Scientist: A loop phenylalanine stands out at this site on a Bacillus metal-dependent phosphohydrolase, HD subdomain.

The target reads: MNIEGIEMEVRCTGDVCSDALEFLRRHNHEKTAEHSIRVKQAAERLANRFHVPAQKAGIAGMMHDIRGVIPNEKRIAAAEALGIDILPEERIFPMIIHQKLSKVMARDLFQVADEDILNAIECHTTLKKILPSSTLSCFQRTK

The starting minibinder, our first template, reads: GPSPEERAFINRIYEMAQGSSAYDDGLEFAAEKFGISEDEVTIDQMIEALKEAIEVEEDPDDKDEYQQLVQILQLYKRVNQ

Computed backbone of the complex, before any changes:
């Protein structure tokens, strides 16, 4: 699948973190890949400390910035091609679509089905944000 | 002054921006600059720190996101004062 000149095809191997890393590196986003590895590891360490599922926290951390392969000027068009409804607010300030974009990429390109992981991506619940009450409530979203 | 609809629109944008990586960066920059914890950072401190970050940021996507966030924070202050 090619969206806005960006090859979005992901071959899912059953290890979503390895798949995400290969994806970021193939698109020459090595700095994002290294950052995402660091966030994943930090998320796992803190999740163990706070008795939150470490693997889920790690996956969410690895994938939270996967949308970074999409340049800012292409974000709205890429989001529309991915079937994301664009809110009027998001058209004025495209930077705020980032949560939806990473979530949809994880779900549809990387085949992430776990709603706890997807919700963590959408709420930017990286491990460094789990400590604030607002970040923790995203993991416990039970409305 | 802003209508209730305009205020609600800007408040939604601000709420959505709070979940961004740029917002987290702005909190971190301000906390470091002012020697305070992230939960003590004010909107004014965050704007000041982001403006400094924009001046030195070499990644055009990051610079653009910081610029958008400054605009959002300025709008948010205006409609809620």
């Amino acid at each position: 699948m090619n969206i806005e000149g960006i090859e979005m095809e992901v071959r899912c191997t059953g290890d979503v973190c390895s798949d995400a890393l290969e994806f970021l590196r193939r698109h020459n986003h090595e700095k994002t890949a290294e950052h995402s590895i660091r966030v994943k590891q930090a998320a796992e360490r803190l999740a163990n400390r706070f008795h939150v599922p470490a693997q889920k926290a790690g996956i969410a951390g690895m994938m939270h910035d996967i949308r970074g392969v999409i340049p800012n000027e292409k974000r709205i068009a890429a989001a529309e091609a991915l079937g994301i409804d664009i809110l009027p607010e998001e058209r004025i300030f495209p930077m705020i679509i980032h949560q939806k974009l990473s979530k949809v990429m994880a779900r549809d390109l990387f085949q992430v089905a776990d709603e706890d992981i997807l919700n963590a991506i959408e709420c930017h619940t990286t491990l460094k944000k789990i400590l604030p009450s607002s970040t923790l409530s995203c993991f416990q979203r039970t409305k | 002054g802003p209508s209730p609809e305009e205020r609600a629109f800007i408040n939604r944008i601000y709420e959505m921006a709070q979940g961004s990586s740029a917002y987290d960066d702005g909190l971190e920059f301000a906390a470091e600059k002012f020697g305070i914890s992230e939960d003590e950072v004010t909107i004014d401190q965050m704007i000041e720190a982001l403006k400094e970050a924009i001046e030195v940021e070499e990644d055009p996507d990051d610079k653009d996101e910081y610029q958008q966030l400054v605009q959002i924070l300025q709008l948010y202050k205006r409609v809620n004062q």

Colleague: That is target Phe93, surrounded by binder Ile13 from helix 1 and Gln68, Gln71, Ile72 and Leu75 from helix 4. All the structures and binding outcomes here are computed, not measured.

Scientist: True or false: Phe9Leu/Glu65His/Ile72Leu/Leu75Ala would favor binding.

Colleague: False; predicted binding is far worse, with no reliable pose. In the template, Phe9 rests on target Pro88, Glu89 and Ile92, Glu65 pairs with target Arg67 and Arg75, and Ile72 and Leu75 cover target Phe93. Losing charge and hydrophobic cover together may be responsible.

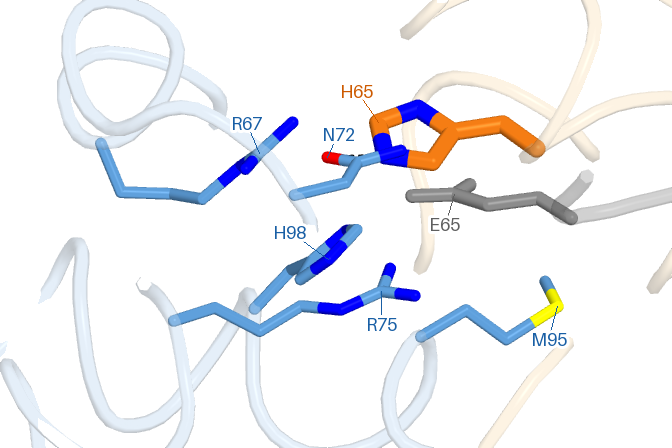
Glu65His near target Arg67, Arg75 and Met95, with the old side chain gray, the new one orange and target residues blue. Throughout, dashed lines are the polar contacts of just the one model drawn; the text goes by what most predictions agree on, which may be fewer bonds.

Scientist: How does Arg12Asn/Ser21Gly/Ala22Ser/Asp61Ser compare with the template?

Colleague: It is predicted to bind far worse and cannot be placed confidently. Binder Arg12 had a salt bridge to target Glu89, and binder Asp61 lay against target Asn72. The substitutions in helix 2 replace marginal contacts but might loosen that helix.

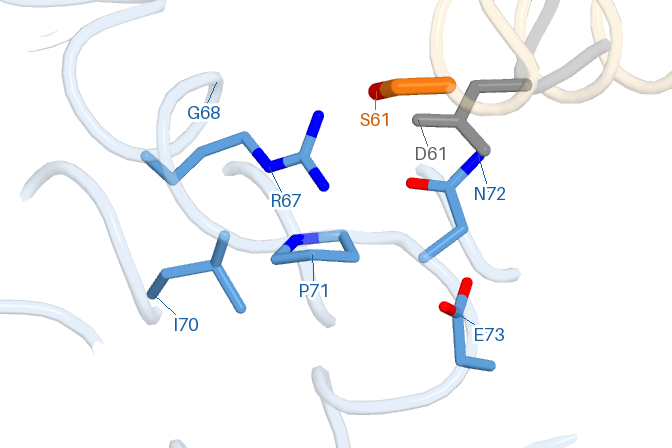
Asp61Ser beside target Pro71, Asn72 and Glu73.

Scientist: Would Glu65Asp hurt binding?

Colleague: No, it is predicted to help, and this mutant becomes the template. The shorter helix 4 acid keeps its salt bridge to target Arg75 and packing against Met95, trading the Arg67 bridge for a hydrogen bond to Asn72. Its reach seems to suit this polar patch, although binder Ser20 loses its packing against target His98.

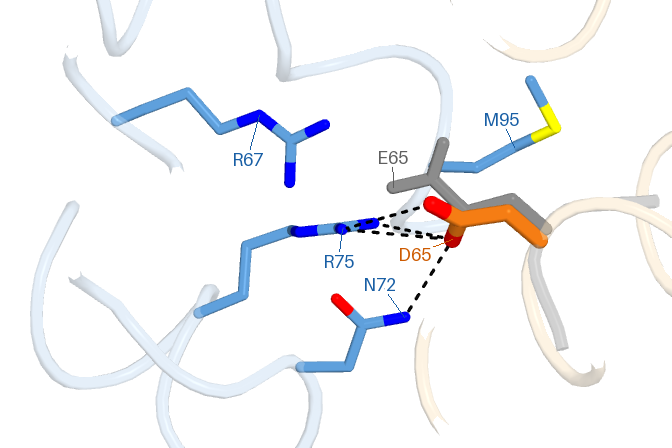
Glu65Asp among target Arg67, Asn72, Arg75 and Met95.

Scientist: True or false: Ile13Thr/Ser20Thr/Ser21Glu/Leu75Asn would favor binding.

Colleague: True, by prediction, and all four carry forward. In the binder's loop, Thr20 now nestles against target Met95 and Ile96. Binder Glu21 hydrogen-bonds to target His35 and leans on His124, despite nearing the target's negative Asp65. Binder Asp64 swaps target Asn72 for a salt bridge to Arg75. These gains plausibly outweigh reduced packing at binder positions 13, 72 and 75.

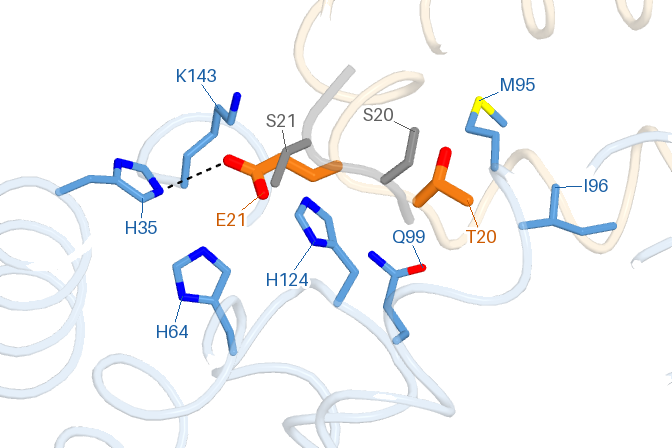
Ser21Glu and Ser20Thr with target His35, Met95, Ile96 and His124.

Scientist: How does the binder fare after Glu21Ser/Asp25Tyr/Glu28Asp/Asp61Glu?

Colleague: Modelled binding is far worse, with no dependable pose. The mutant removes the helix 2 acids that reached target His35 and Lys143, and lengthens the one beside target Asn72 and Glu73. Lost pairing or added repulsion could contribute.

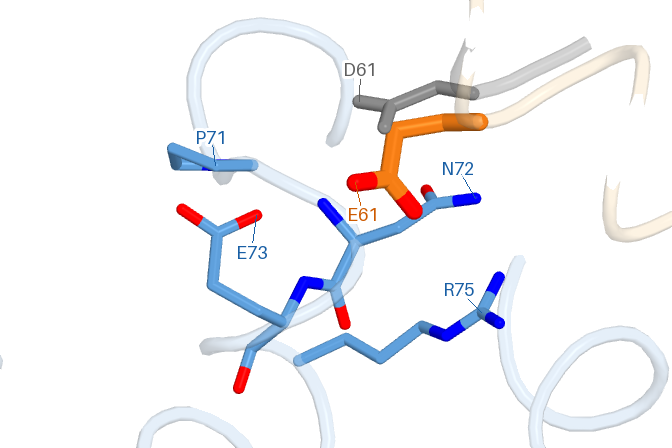
Asp61Glu, overlaid on the template's pose, near target Asn72 and Glu73.

Scientist: Would Phe9Arg/Thr13Leu/Gln18Met/Gly19Thr weaken binding?

Colleague: Yes, it is predicted to hurt. Binder Met18 and Thr19 gain backbone hydrogen bonds to target Thr125 and Gln99, and binder Leu13 adds packing against target Glu89. But binder Arg9 lacks the ring's contacts with target Pro88 and Ile92, perhaps the greater cost.

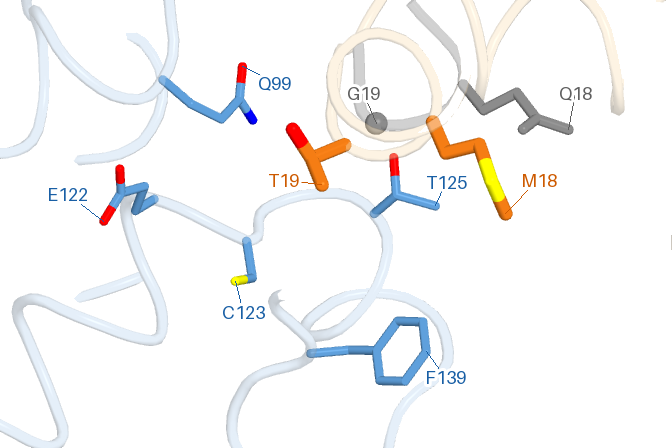
Gly19Thr and Gln18Met near target Gln99 and Thr125.

Scientist: True or false: Ala17His would improve binding.

Colleague: False; predicted binding falls sharply. This helix 1 alanine only grazes target Met95 and Ile96. Histidine presses against both, while binder Thr20 loses target Ile96. A bulky polar ring probably fits poorly in that hydrophobic space.

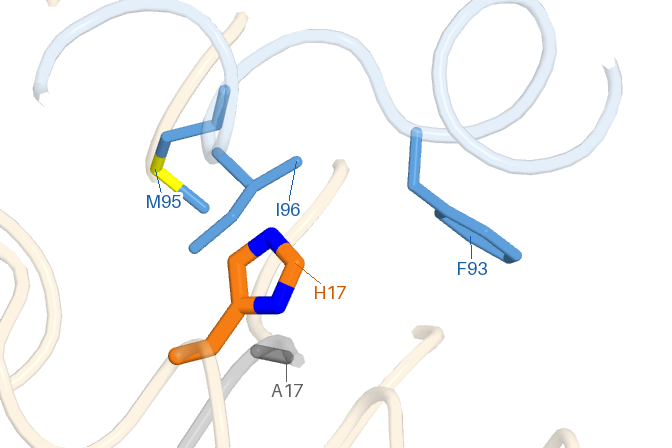
Ala17His beside target Phe93, Met95 and Ile96.

Scientist: How does Phe9Met compare?

Colleague: It is expected to bind comparably, so the template stays. Methionine keeps target Glu89 but lets go of Pro88 and Ile92. Some other packing fades, while binder Ile72 regains target Met95. A flexible hydrophobic chain apparently suffices here.

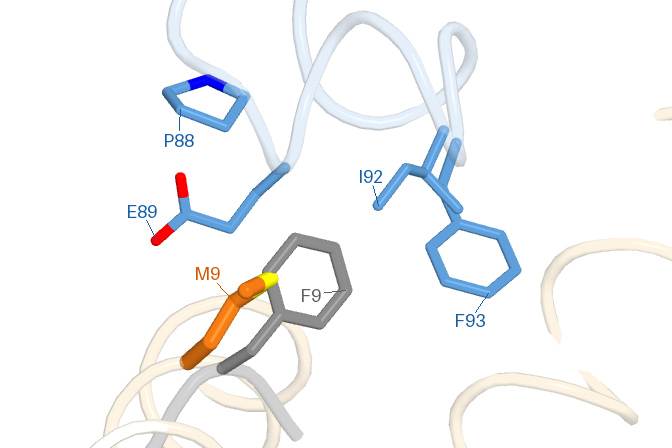
Phe9Met with target Pro88, Glu89 and Ile92.

Scientist: Would Ile10Met hurt?

Colleague: No real effect is predicted, and it is not kept. Neither side chain at this helix 1 position makes lasting contact with the target.

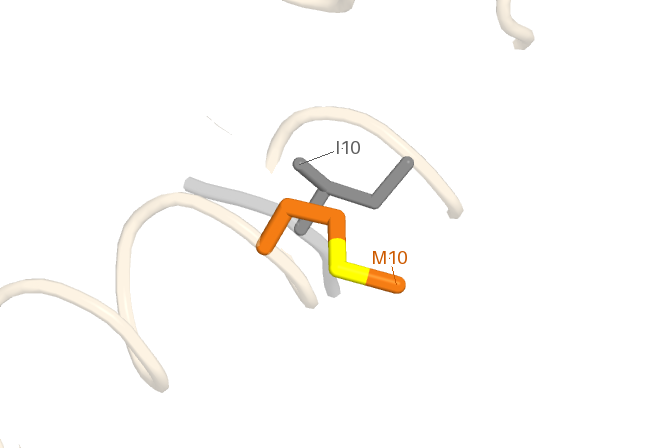
Ile10Met, with no target residue close enough to draw.

Scientist: True or false: Thr13Leu/Ala17Gly/Glu28Phe/Asp61Ile would favor binding.

Colleague: False; computed binding is far worse. Binder Phe28 finds target Gln140 and Arg141, but binder Ile61 sits against target Gly68 instead of Asn72. Binder Asp64 and Asp65 lose their links to target Arg75 and Asn72, respectively. That disrupted polar network is a likely cause, and glycine may also destabilize helix 1.

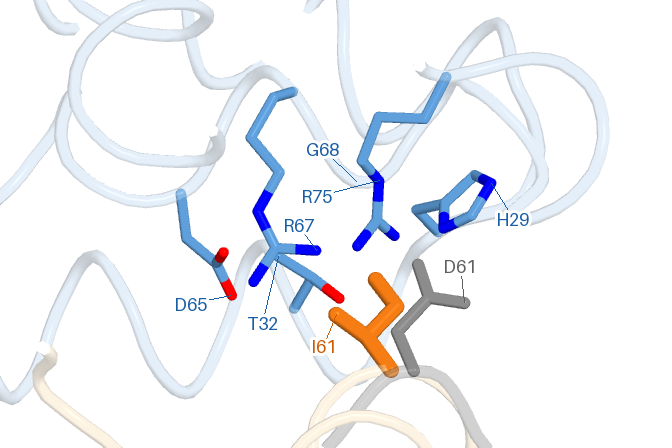
Asp61Ile, with the old binder overlaid on the new pose, near target Arg67, Gly68 and Arg75.

Scientist: Where does Gly19His leave the binder?

Colleague: About level in predicted binding, so the template keeps glycine. At the end of helix 1, glycine only brushes target Gln99 and His124. Histidine lies against target Gln99 and hydrogen-bonds to the Cys123 backbone, without evident benefit.

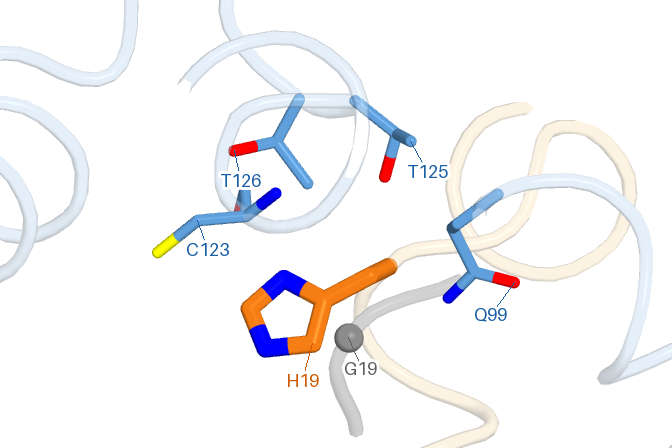
Gly19His near target Gln99, Cys123 and Thr125.

Scientist: Would Gly19Leu hurt?

Colleague: Yes, it is predicted to hurt badly. Leucine merely skims target Gln99, His124 and Thr125, the pose shifts, and binder Asp61 loses its hydrogen bond to the target's Asn72 backbone. Since histidine is tolerated, the trouble may be a branched, nonpolar chain in polar surroundings.

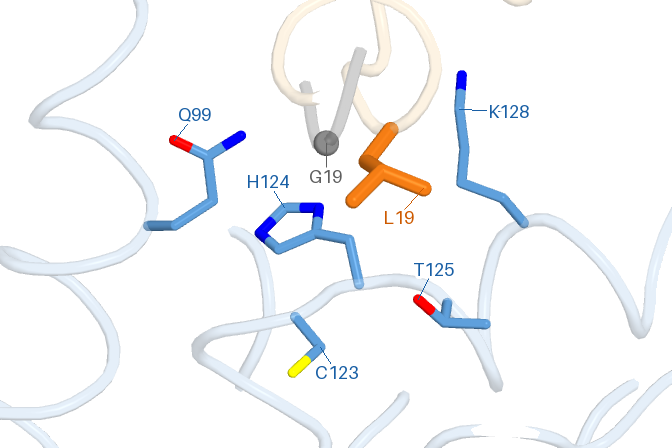
Gly19Leu near target Gln99, His124 and Thr125.

Scientist: True or false: Thr20Ile/Glu38Met/Asp65Leu/Leu69Val would strengthen binding.

Colleague: False; the prediction is far worse, with no convincing pose. Leucine cannot reproduce binder Asp65's bonds to target Asn72 and Arg75. Binder Thr20 and Leu69 also touched target Met95, so the blame may be shared.

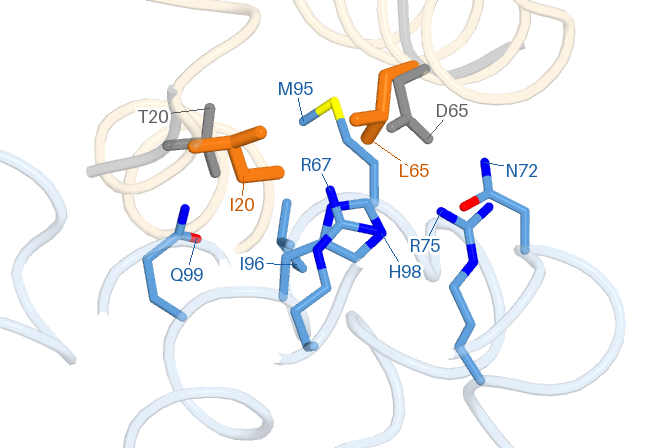
Thr20Ile and Asp65Leu, overlaid on the template's pose, near target Asn72, Arg75 and Met95.

Scientist: How does Phe9Leu/Arg12Tyr/Thr20Tyr/Asp64Tyr compare with the template?

Colleague: It is modelled to bind far worse. Binder Tyr12 reaches target Leu87, and binder Tyr20 meets target Met95 and His98. However, binder positions 12 and 64 forfeit their salt bridges to target Glu89 and Arg75, and binder Leu9 hardly makes contact. The new aromatic packing seems poor compensation.

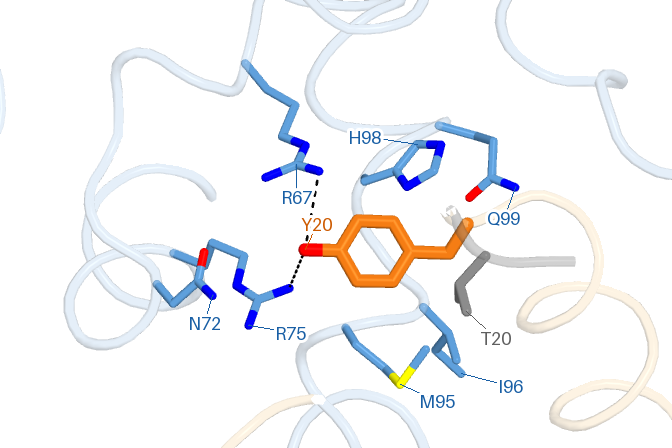
Thr20Tyr beside target Met95, Ile96 and His98.

Scientist: Would Thr13Ser/Thr20Lys/Glu21Gln/Asp24Gly hurt?

Colleague: Yes, weaker binding is expected. Binder Ser13 and Lys20 preserve their predecessors' packing, but Gln21 and Gly24 lose the hydrogen bonds to target His35 and His124. That suggests the helix 2 acids matter, without isolating either.

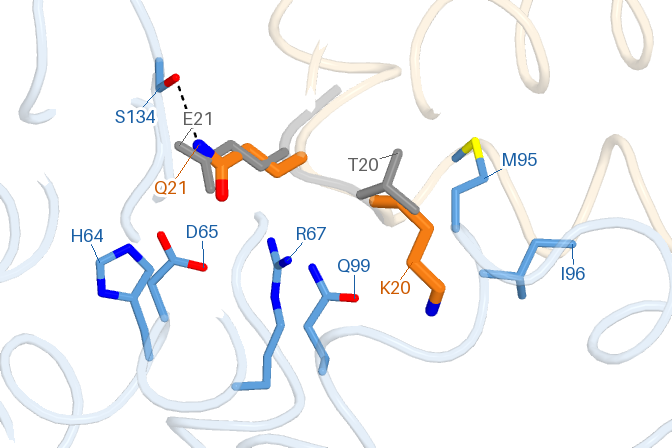
Glu21Gln and Thr20Lys with target His64, Asp65, Met95 and Ile96.

Scientist: True or false: Thr13Lys/Glu21Trp/Asp64Asn/Gln71Tyr would favor binding.

Colleague: False; predicted binding is much worse, and the pose is uncertain. The binder gives up acids that engaged target His35 and Arg75, while its larger Lys13 and Tyr71 might crowd target Phe93.

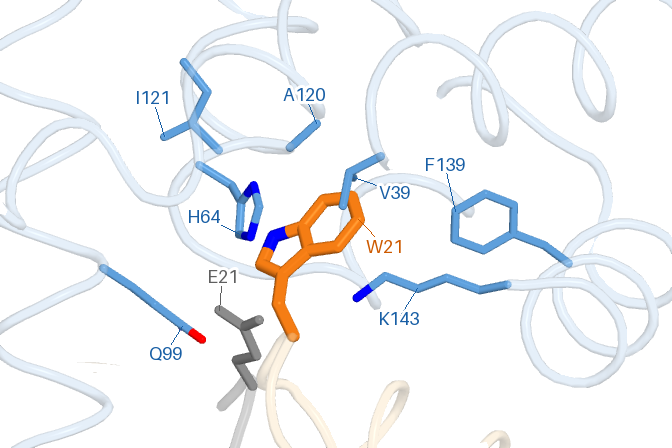
Glu21Trp with target Val39, His64, Gln99 and Phe139.

Scientist: How does Gly19His/Asp24Ser/Met46Gln/Gln71Glu compare?

Colleague: It is predicted to bind better and becomes the template. Binder His19 rests against target Cys123, hydrogen-bonds to Thr125 and pairs backbone to backbone with His124. Binder Ser24 drops aspartate's bond to that target histidine, binder Glu71 stays on target Phe93, and binder Gln46 makes no lasting contact. Gly19His alone was neutral, so its companions seem to matter, perhaps by letting it settle differently.

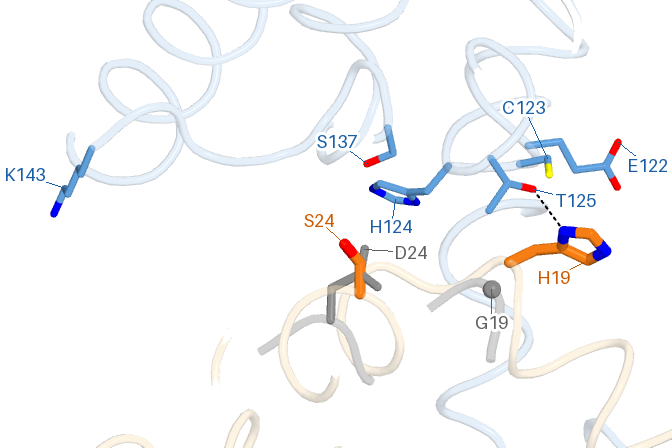
Gly19His and Asp24Ser near target Cys123, His124 and Thr125.

Scientist: Which design is best overall?

Colleague: That one, predicted to bind far better than the start, with a confidently modelled interface. It carries Ile13Thr/Gly19His/Ser20Thr/Ser21Glu/Asp24Ser/Met46Gln/Glu65Asp/Gln71Glu/Leu75Asn.

Its sequence is: GPSPEERAFINRTYEMAQHTEAYSDGLEFAAEKFGISEDEVTIDQQIEALKEAIEVEEDPDDKDDYQQLVEILQNYKRVNQ

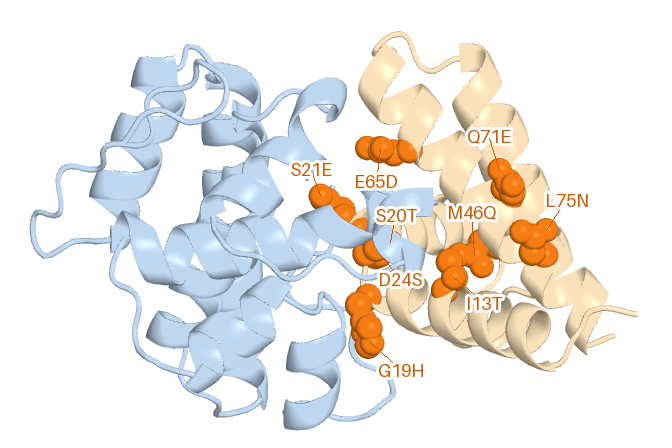
The whole final complex, with the target pale blue, the binder pale orange and side chains that differ from the start as orange spheres.

Scientist: So what does this target want from a binder?

Colleague: The predictions favor short acids at binder positions 61, 64 and 65, facing target Asn72 and Arg75, with the clearest evidence for aspartate at 65. Binder Thr13, Met16, Thr20, Gln68, Glu71 and Ile72 supply packing around the target's hydrophobic Phe93, Met95 and Ile96. Near target Glu89, the favored binder has Arg12 for a salt bridge and phenylalanine or methionine at 9. Its His19 and Glu21 offer hydrogen bonds to target Thr125 and His35, though both gained ground only alongside other substitutions.

The predictions argue for keeping a small alanine at binder position 17, avoiding leucine at 19, and not trading the interface's charged residues for hydrophobic bulk.